Target, a surface-adhesin protein E-like domain-containing protein from Sphingopyxis sp. QXT-31: MRAMMGMLAIAGAFGMAVPAMAQDWTFVTESDAGSVHYYDSASLKRSGGKVTFWSREDARNADVEDDYPLVSDALEEIDCAADKLRLIEIVDRDDQYQEVERFDFRSEVVWNAIAPNTVAASKRSAVCK

Starting nanobody, numbered sequentially along the chain: QVQLVESGGGSVQAGGSLRLSCAASGYTSSRSRMAWFRQAPGKGDERVAVISTSSGKTNYADSVKGRFTISQDNAKNTVYLQMNSLKPEDTALYYCASFLVYEGVYSIINWGQGTQVTVSS

Modelled complex:
């Protein structure tokens, strides 16, 4: 069984500071449906023309289906030279930011072209510099 | 992760029909979509048909529209591909996949192993 505990479960019970990466949610855009998109600028890692980063979608006030996740964090990788994006992991969260579902795509890598005028294109503009 | 097992492949003469099944077990998500893909000799993978698990919306490749139908039985966690008016060019390894589209980005959750379909002229 994967540890469903996450990084917080080990440290939080004793008042020990969790060795958290500093999170810095920087606004990217708002989708047509009203989801607000951010990326965590403290999570950026650059290597070989590629960048990995955590992003967040906050759909709590968006015009989405009833079963759409309230908040989703995604670990993304953009190949800035090839103009392609892939997802490494998604974590769906409730309105208190607790994990309710997790997807791991590491074993099945699929690169996607980034279409213009999309949230992905806005993320590319924010992180590929 | 969801596990997928295909069945229903076989040999059929042109003009015939086959019905493929993809049984899902293990953890499934209402967020996922199911698709049938095929790999013909000398060609890359082709996405043949897609169904959204939650909405039931479907989409088909132009090469199979009007001949193939994807459907689901949520009580059995099974997705079907009804293939009618089969042609020799439909010969391929057919396999199902569970996948997710997030912000226009397509990601695979899992694949089945595939079932062979052979259409003789």
């Amino acid at each position: 069984m994967r540890a469903m505990m996450g990084m917080l479960a080990i440290a939080g019970a004793f008042g020990m500071a969790v060795p958290a990466m500093a999170q810095d949610w920087t606004f990217v855009t708002e989708s047509d449906a009203g989801s607000v998109h951010y990326y965590d600028s403290a999570s950026l890692k650059r290597s070989g023309g590629k960048v990995t980063f955590w992003s967040r979608e906050d759909a709590r006030n968006a015009d989405v289906e009833d079963d759409y996740p309230l908040v989703s964090d995604a670990l993304e990788e953009i190949d800035c030279a090839a103009d392609k994006l892939r997802l490494i992991e998604i974590v769906d969260r409730d309105d208190q930011y607790q994990e309710v579902e997790r997807f791991d795509f590491r074993s099945e890598v699929v690169w996607n072209a980034i279409a213009p005028n999309t949230v992905a294109a806005s993320k590319r503009s924010a992180v590929c510099k | 992760q969801v596990q997928l097992v295909e069945s229903g492949g076989g040999s059929v003469q042109a003009g015939g029909s086959l019905r493929l099944s993809c049984a899902a077990s293990g953890y499934t998500s209402s967020r996922s979509r199911m698709a049938w893909f095929r790999q013909a000799p000398g060609k890359g993978d082709e996405r043949v048909a897609v169904i959204s698990t939650s909405s039931g919306k479907t989409n088909y490749a132009d090469s199979v529209k009007g001949r193939f139908t994807i459907s689901q039985d949520n009580a059995k966690n099974t997705v079907y591909l009804q293939m009618n008016s089969l042609k020799p060019e439909d010969t391929a390894l057919y396999y199902c996949a569970s996948f997710l589209v997030y912000e226009g980005v397509y990601s695979i959750i899992n694949w089945g192993q595939g079932t062979q379909v052979t259409v003789s002229s």

Every structure and outcome here is a computational prediction, not a measurement.

## Design 1

The binder's CDR3 takes two mutations, V to R at position 105 and S to M at position 107. V105 lies against target L85, L87 and N112, and S107 against target F105. The pair is predicted to weaken binding greatly. No reliable binding arrangement emerges, possibly because arginine brings charge into a leucine patch.

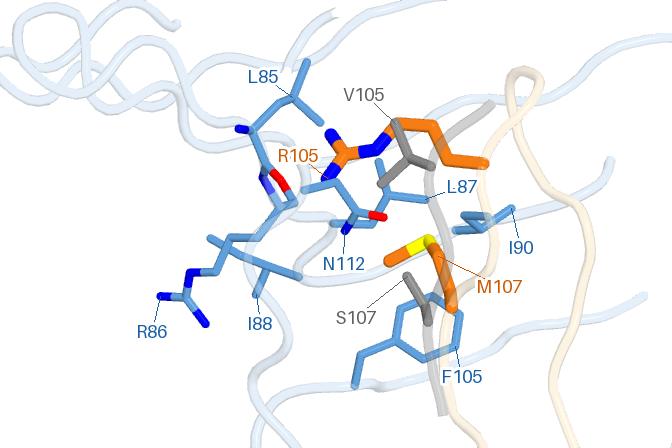
V to R at 105 and S to M at 107 near target L85, L87 and F105, with old side chains gray, new ones orange and target residues blue. In every panel, a dashed line is a polar contact in that particular model; the discussion ignores those that don't recur across predictions.

## Design 2

Y to E at position 106 and I to E at position 108 replace a backbone hydrogen-bond partner of target N112 and a neighbor of target E108 and V110. Binding is predicted to weaken sharply. The binder shifts, and the glutamates only graze N112 and V110. The acidic target may repel the added charge.

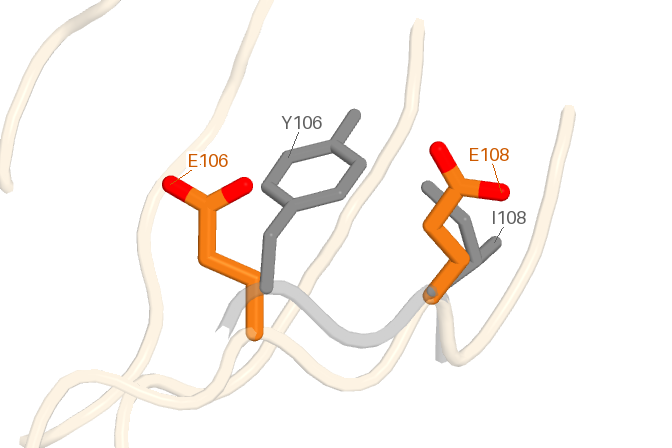
Y to E at 106 and I to E at 108, with no target residue close enough to draw.

## Design 3

S to T at position 29 alters a CDR1 residue that hydrogen-bonds to target E101 and touches F103, while S to D at position 107 alters the neighbor of target F105. Together they are expected to hurt badly. The binder's placement becomes uncertain, and an aspartate beside an aromatic ring is one plausible cause.

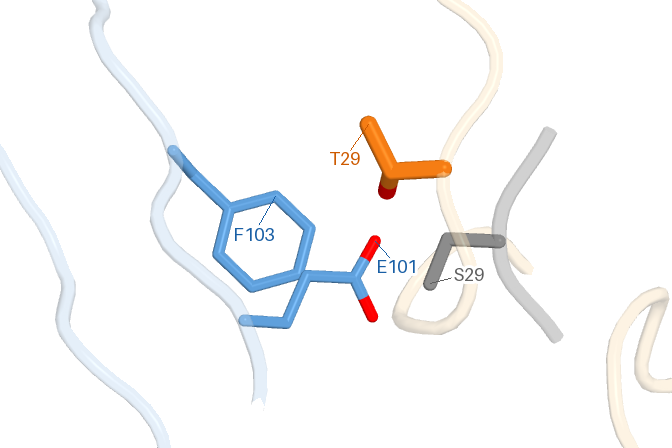
S to T at 29 beside target E101 and F103.

## Design 4

Here the mutations are L to Q at position 100, which rests on target I90 and F103, and Y to F at position 106, whose backbone bonds to target N112. The prediction is much weaker binding, without a dependable complex. Phenylalanine can keep a backbone bond, so polar glutamine against a hydrophobic surface is the likelier problem.

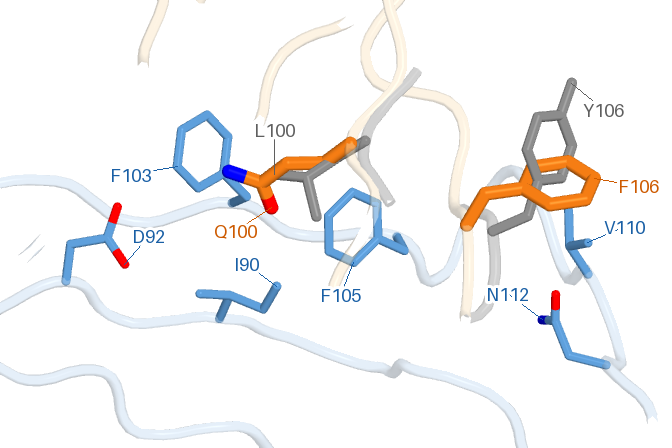
L to Q at 100 and Y to F at 106 near target I90, F103 and N112.

## Design 5

CDR1 receives S to L at position 29 and R to L at position 31. S29 bonds to target E101, while R31 touches target P69 and F103 and forms a salt bridge with D92. This is predicted to weaken binding severely, leaving no trustworthy fit. Leucine can make neither polar interaction, which may explain the loss.

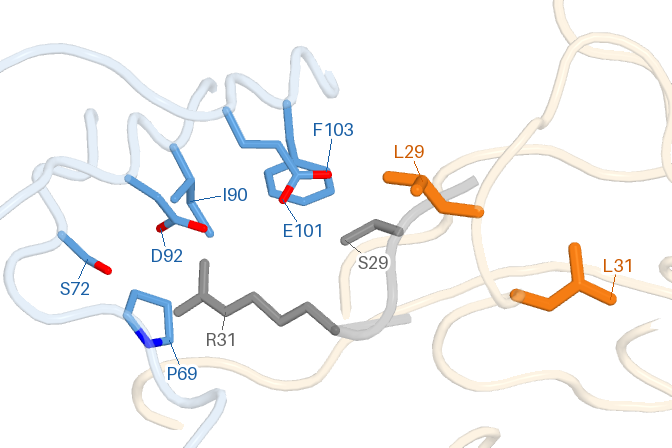
S to L at 29 and R to L at 31 near target D92, E101 and F103.

## Design 6

L to F at position 100 enlarges the residue on target I90 and F103. Y to D at position 102 removes a ring that contacts target S72, L87 and I90 and hydrogen-bonds to E57. A large loss of binding is predicted, and the orientation is unresolved. Aspartate probably covers too little surface and may repel E57.

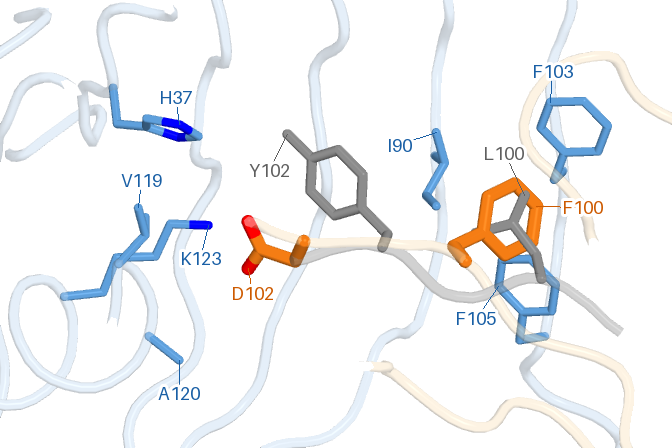
L to F at 100 and Y to D at 102, with target H37, I90, F103 and K123.

## Design 7

Y to L at position 102 replaces the same tyrosine, and S to I at position 107 replaces the serine beside target F105. These too are expected to hurt greatly. No convincing complex forms, suggesting that hydrophobicity alone may not substitute for the tyrosine's reach and hydroxyl.

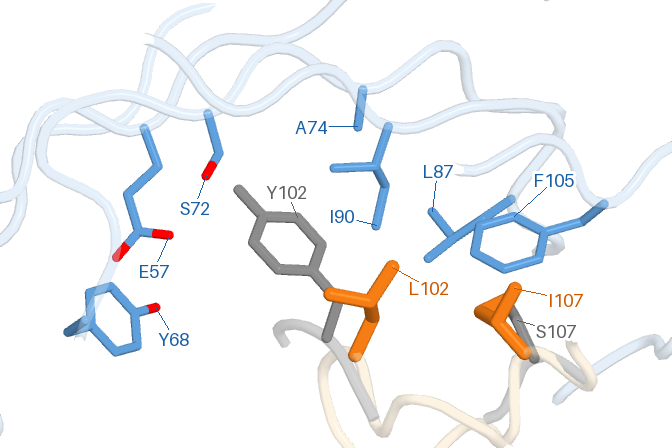
Y to L at 102 and S to I at 107 near target E57, L87 and F105.

## Design 8

S to V at position 107 and I to N at position 108 change the residues touching target F105 and target E108 and V110, respectively. The pair is predicted to strengthen binding, and both mutations are carried forward.

The binder settles into a new position. V107 lies against target N112, while N108 keeps the V110 contact and hydrogen-bonds to N112, including through the backbone. Binder R33 and K57 gain salt bridges to target E65 and D66, though S29 loses its bond to E101. The neutral amide probably helps anchor CDR3, but the two mutations share the credit.

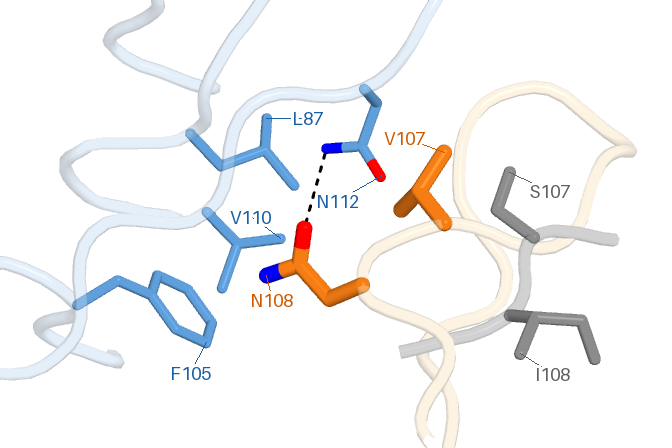
S to V at 107 and I to N at 108 near target V110 and N112.

## Design 9

The mutations are R to K at position 31 and Y to N at position 102. In the best design so far, R31 touches target I90 and F103 and pairs with D92. Y102 now hydrogen-bonds to target S55, E76 and K123 and lies on A74 and L87. Predicted binding falls steeply, with no well-defined complex. Both replacements are shorter and may not reach these partners.

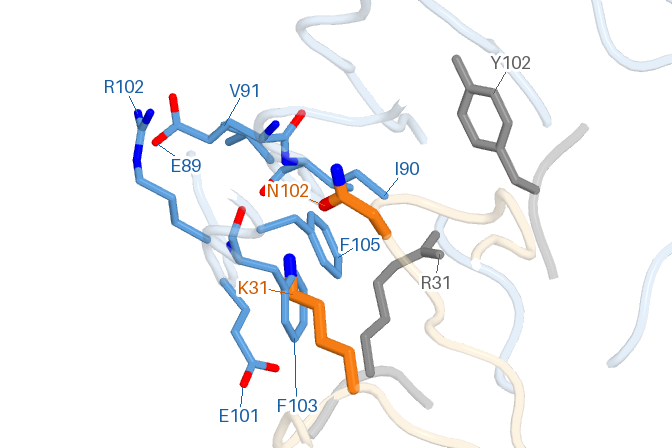
R to K at 31 and Y to N at 102, with target I90, F103 and F105.

## Design 10

S to Y at position 29 and L to M at position 100 alter two neighbors of target F105. They are expected to hurt considerably. Both still touch F105 and Y29 adds target F103, while binder N108 loses target V110. These contacts do not explain so large a drop.

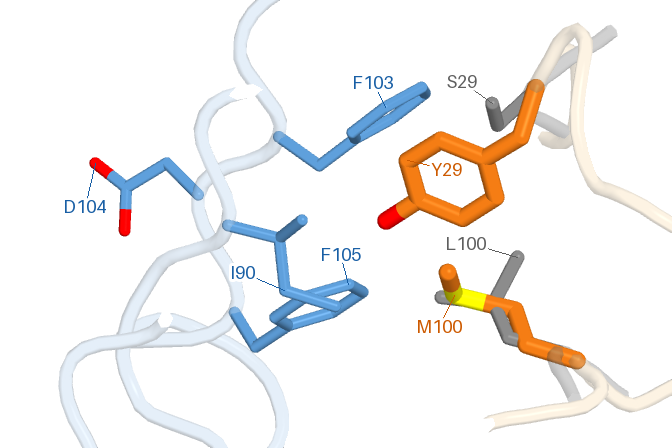
S to Y at 29 and L to M at 100 near target F103 and F105.

## Design 11

V to L at position 101 enlarges a residue that just brushes target Y68, and V to H at position 107 enlarges the one against target N112. This design is predicted to weaken binding. L101 meets Y68 more fully and H107 adds target L87, but binder Y102 loses its bond to K123. The extra bulk may disturb the loop.

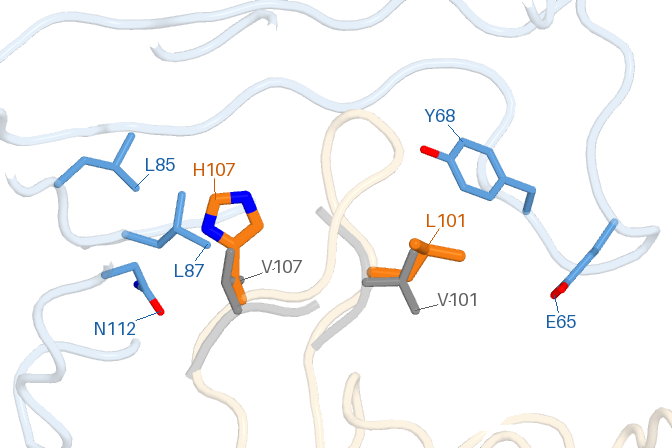
V to L at 101 and V to H at 107 near target Y68, L87 and N112.

## Design 12

S to Y at position 32 in CDR1 accompanies S to G at position 54 in CDR2. Neither serine has a steady target contact. The combination is expected to help and becomes the best design so far.

Y32 reaches target F105 and E108 and hydrogen-bonds to the latter, plausibly filling unused space. G54 makes no lasting contact but may let CDR2 adjust, since binder S52 gains a bond to target D67.

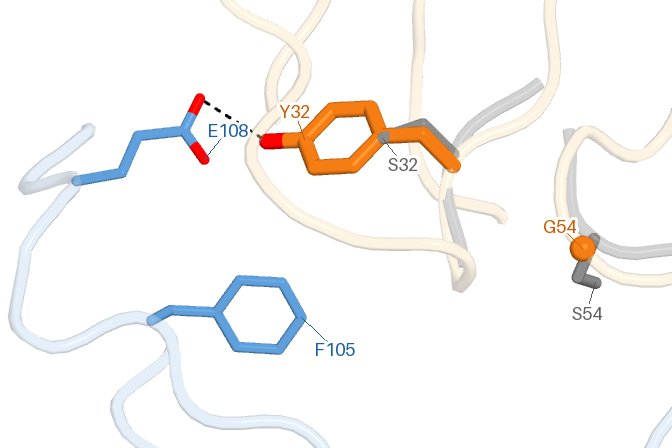
S to Y at 32 and S to G at 54, with target F105 and E108.

## Design 13

T to I at position 28 changes a CDR1 residue with no stable contact, and L to I at position 100 reshapes one against target F105. Stronger binding is predicted, and both are kept. I28 stays off the target, whereas I100 touches L87 as well as F105, and binder Q1 reaches target V110. The branched side chain may fit this hydrophobic patch better, though it is not tested alone.

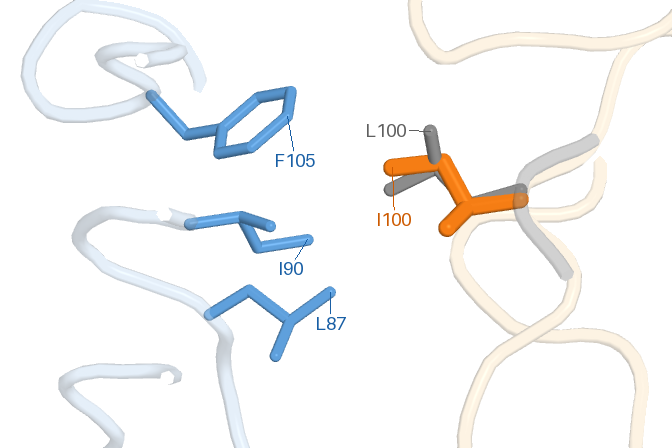
L to I at 100 among target L87, I90 and F105.

## Design 14

Y to W at position 32 and S to H at position 52 replace hydrogen-bond partners of target E108 and D67. The change is predicted to weaken binding markedly. W32 has no steady contact, H52 only skims D67, and binder R31 loses some packing. Tryptophan probably cannot reproduce the tyrosine's fit and hydroxyl bond.

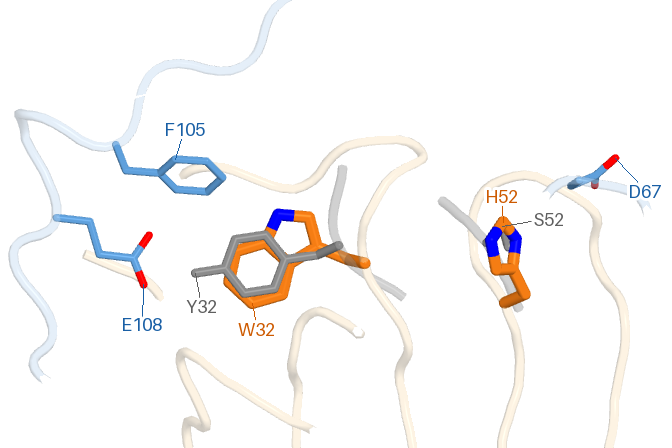
Y to W at 32 and S to H at 52 near target D67, F105 and E108.

## Design 15

R to Q at position 31 replaces the arginine that pairs with target D92 and lies across I90, F103 and F105. K to S at position 57 shortens a CDR2 residue touching target D67. Binding is expected to suffer heavily. Q31 keeps the hydrophobic contacts but loses D92, and S57 bonds to D67 as binder S52 lets go. Losing positive charge, especially the salt bridge, is the likely cause.

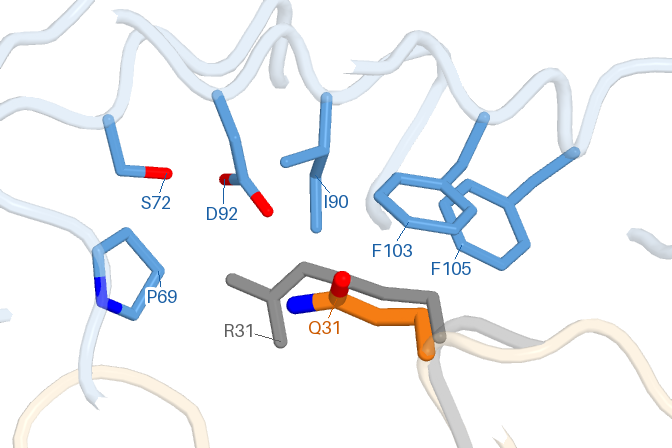
R to Q at 31 near target I90, D92, F103 and F105.

## Design 16

S to V at position 55 changes a CDR2 residue at the fringe of target D67, and V to I at position 107 extends the one on target N112. Predicted binding stays about level, so neither is kept. V55 makes no regular contact, and I107 adds target L87. Isoleucine appears tolerated here, which points to the loss of Y102 in design 7.

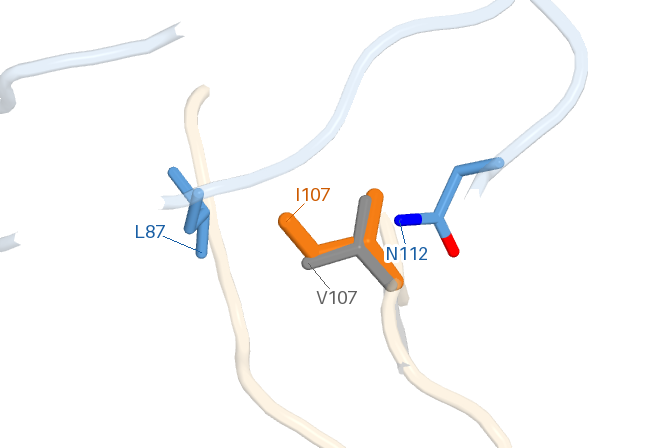
V to I at 107 beside target L87 and N112.

## Design 17

S to R at position 52 replaces the serine bonded to target D67, and I to M at position 100 replaces the residue on target L87 and F105. Little change in binding is predicted, and neither is adopted. R52 forms salt bridges with target E65 and D67 and bonds to the D66 backbone, while M100 loses L87. The effects may cancel, or exposed salt bridges may add little. The tolerance of methionine here casts suspicion on Y29 in design 10.

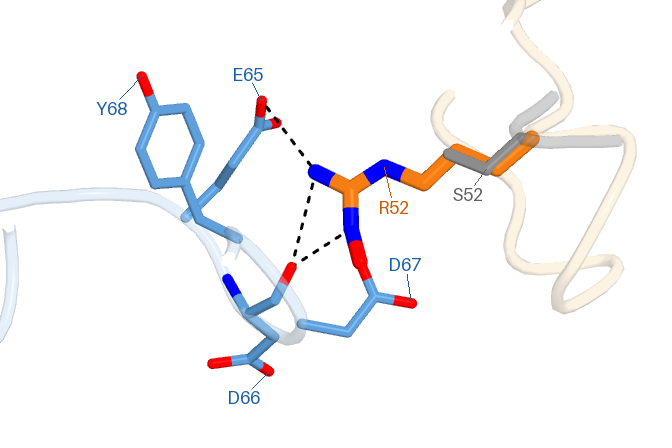
S to R at 52 beside target E65, D66 and D67.

## Design 18

R to N at position 33 replaces a salt-bridge partner of target E65 and D67, and S to H at position 52 again replaces the serine bonded to D67. The pair is expected to make little difference and is not kept. N33 has no steady contact and H52 hardly reaches D67, so this acidic loop seems to contribute little. That also implicates W32 in design 14.

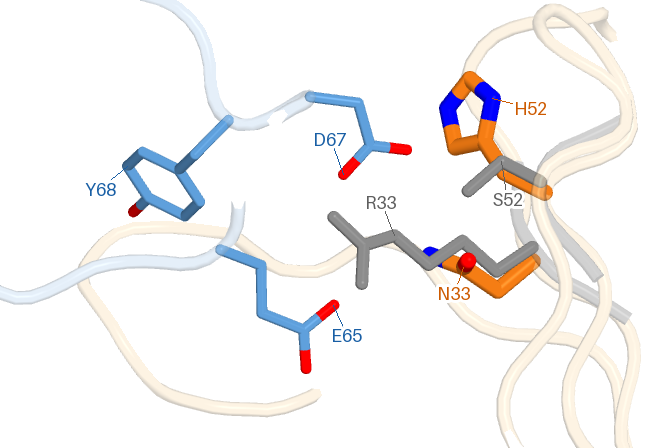
R to N at 33 and S to H at 52 near target E65 and D67.

## What the target wants

Design 13 is the best overall, with a confidently modelled interface and far stronger predicted binding than the start. It carries I28, Y32, G54, I100, V107 and N108.

Final sequence: QVQLVESGGGSVQAGGSLRLSCAASGYISSRYRMAWFRQAPGKGDERVAVISTGSGKTNYADSVKGRFTISQDNAKNTVYLQMNSLKPEDTALYYCASFIVYEGVYVNINWGQGTQVTVSS

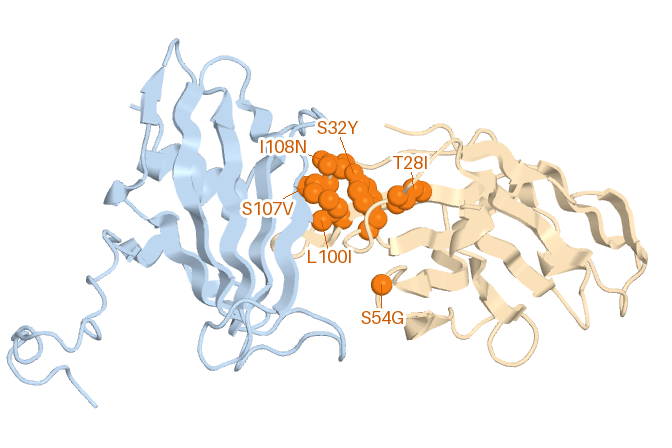
The final complex, with the target pale blue, the binder pale orange and the mutated side chains as orange spheres.

All mutations come in pairs, so preferences at single positions are inferences. The predictions favor arginine at binder position 31, pairing with target D92 while lying across I90, F103 and F105. They also favor tyrosine at 102, with its ring on target A74 and L87 and hydrogen bonds to S55, E76 and K123. Every design that replaces either residue is predicted to bind far more weakly.

Around these anchors, the predictions favor tyrosine at 32 for target E108, an aliphatic residue such as isoleucine at 100 for L87 and F105, valine or isoleucine at 107, and asparagine at 108 for N112. Binder positions 33 and 52, facing target E65 and D67, appear more forgiving. The predictions argue against added acidic residues at 102 and 106 to 108, a polar residue at 100, large residues at 29 and tryptophan at 32.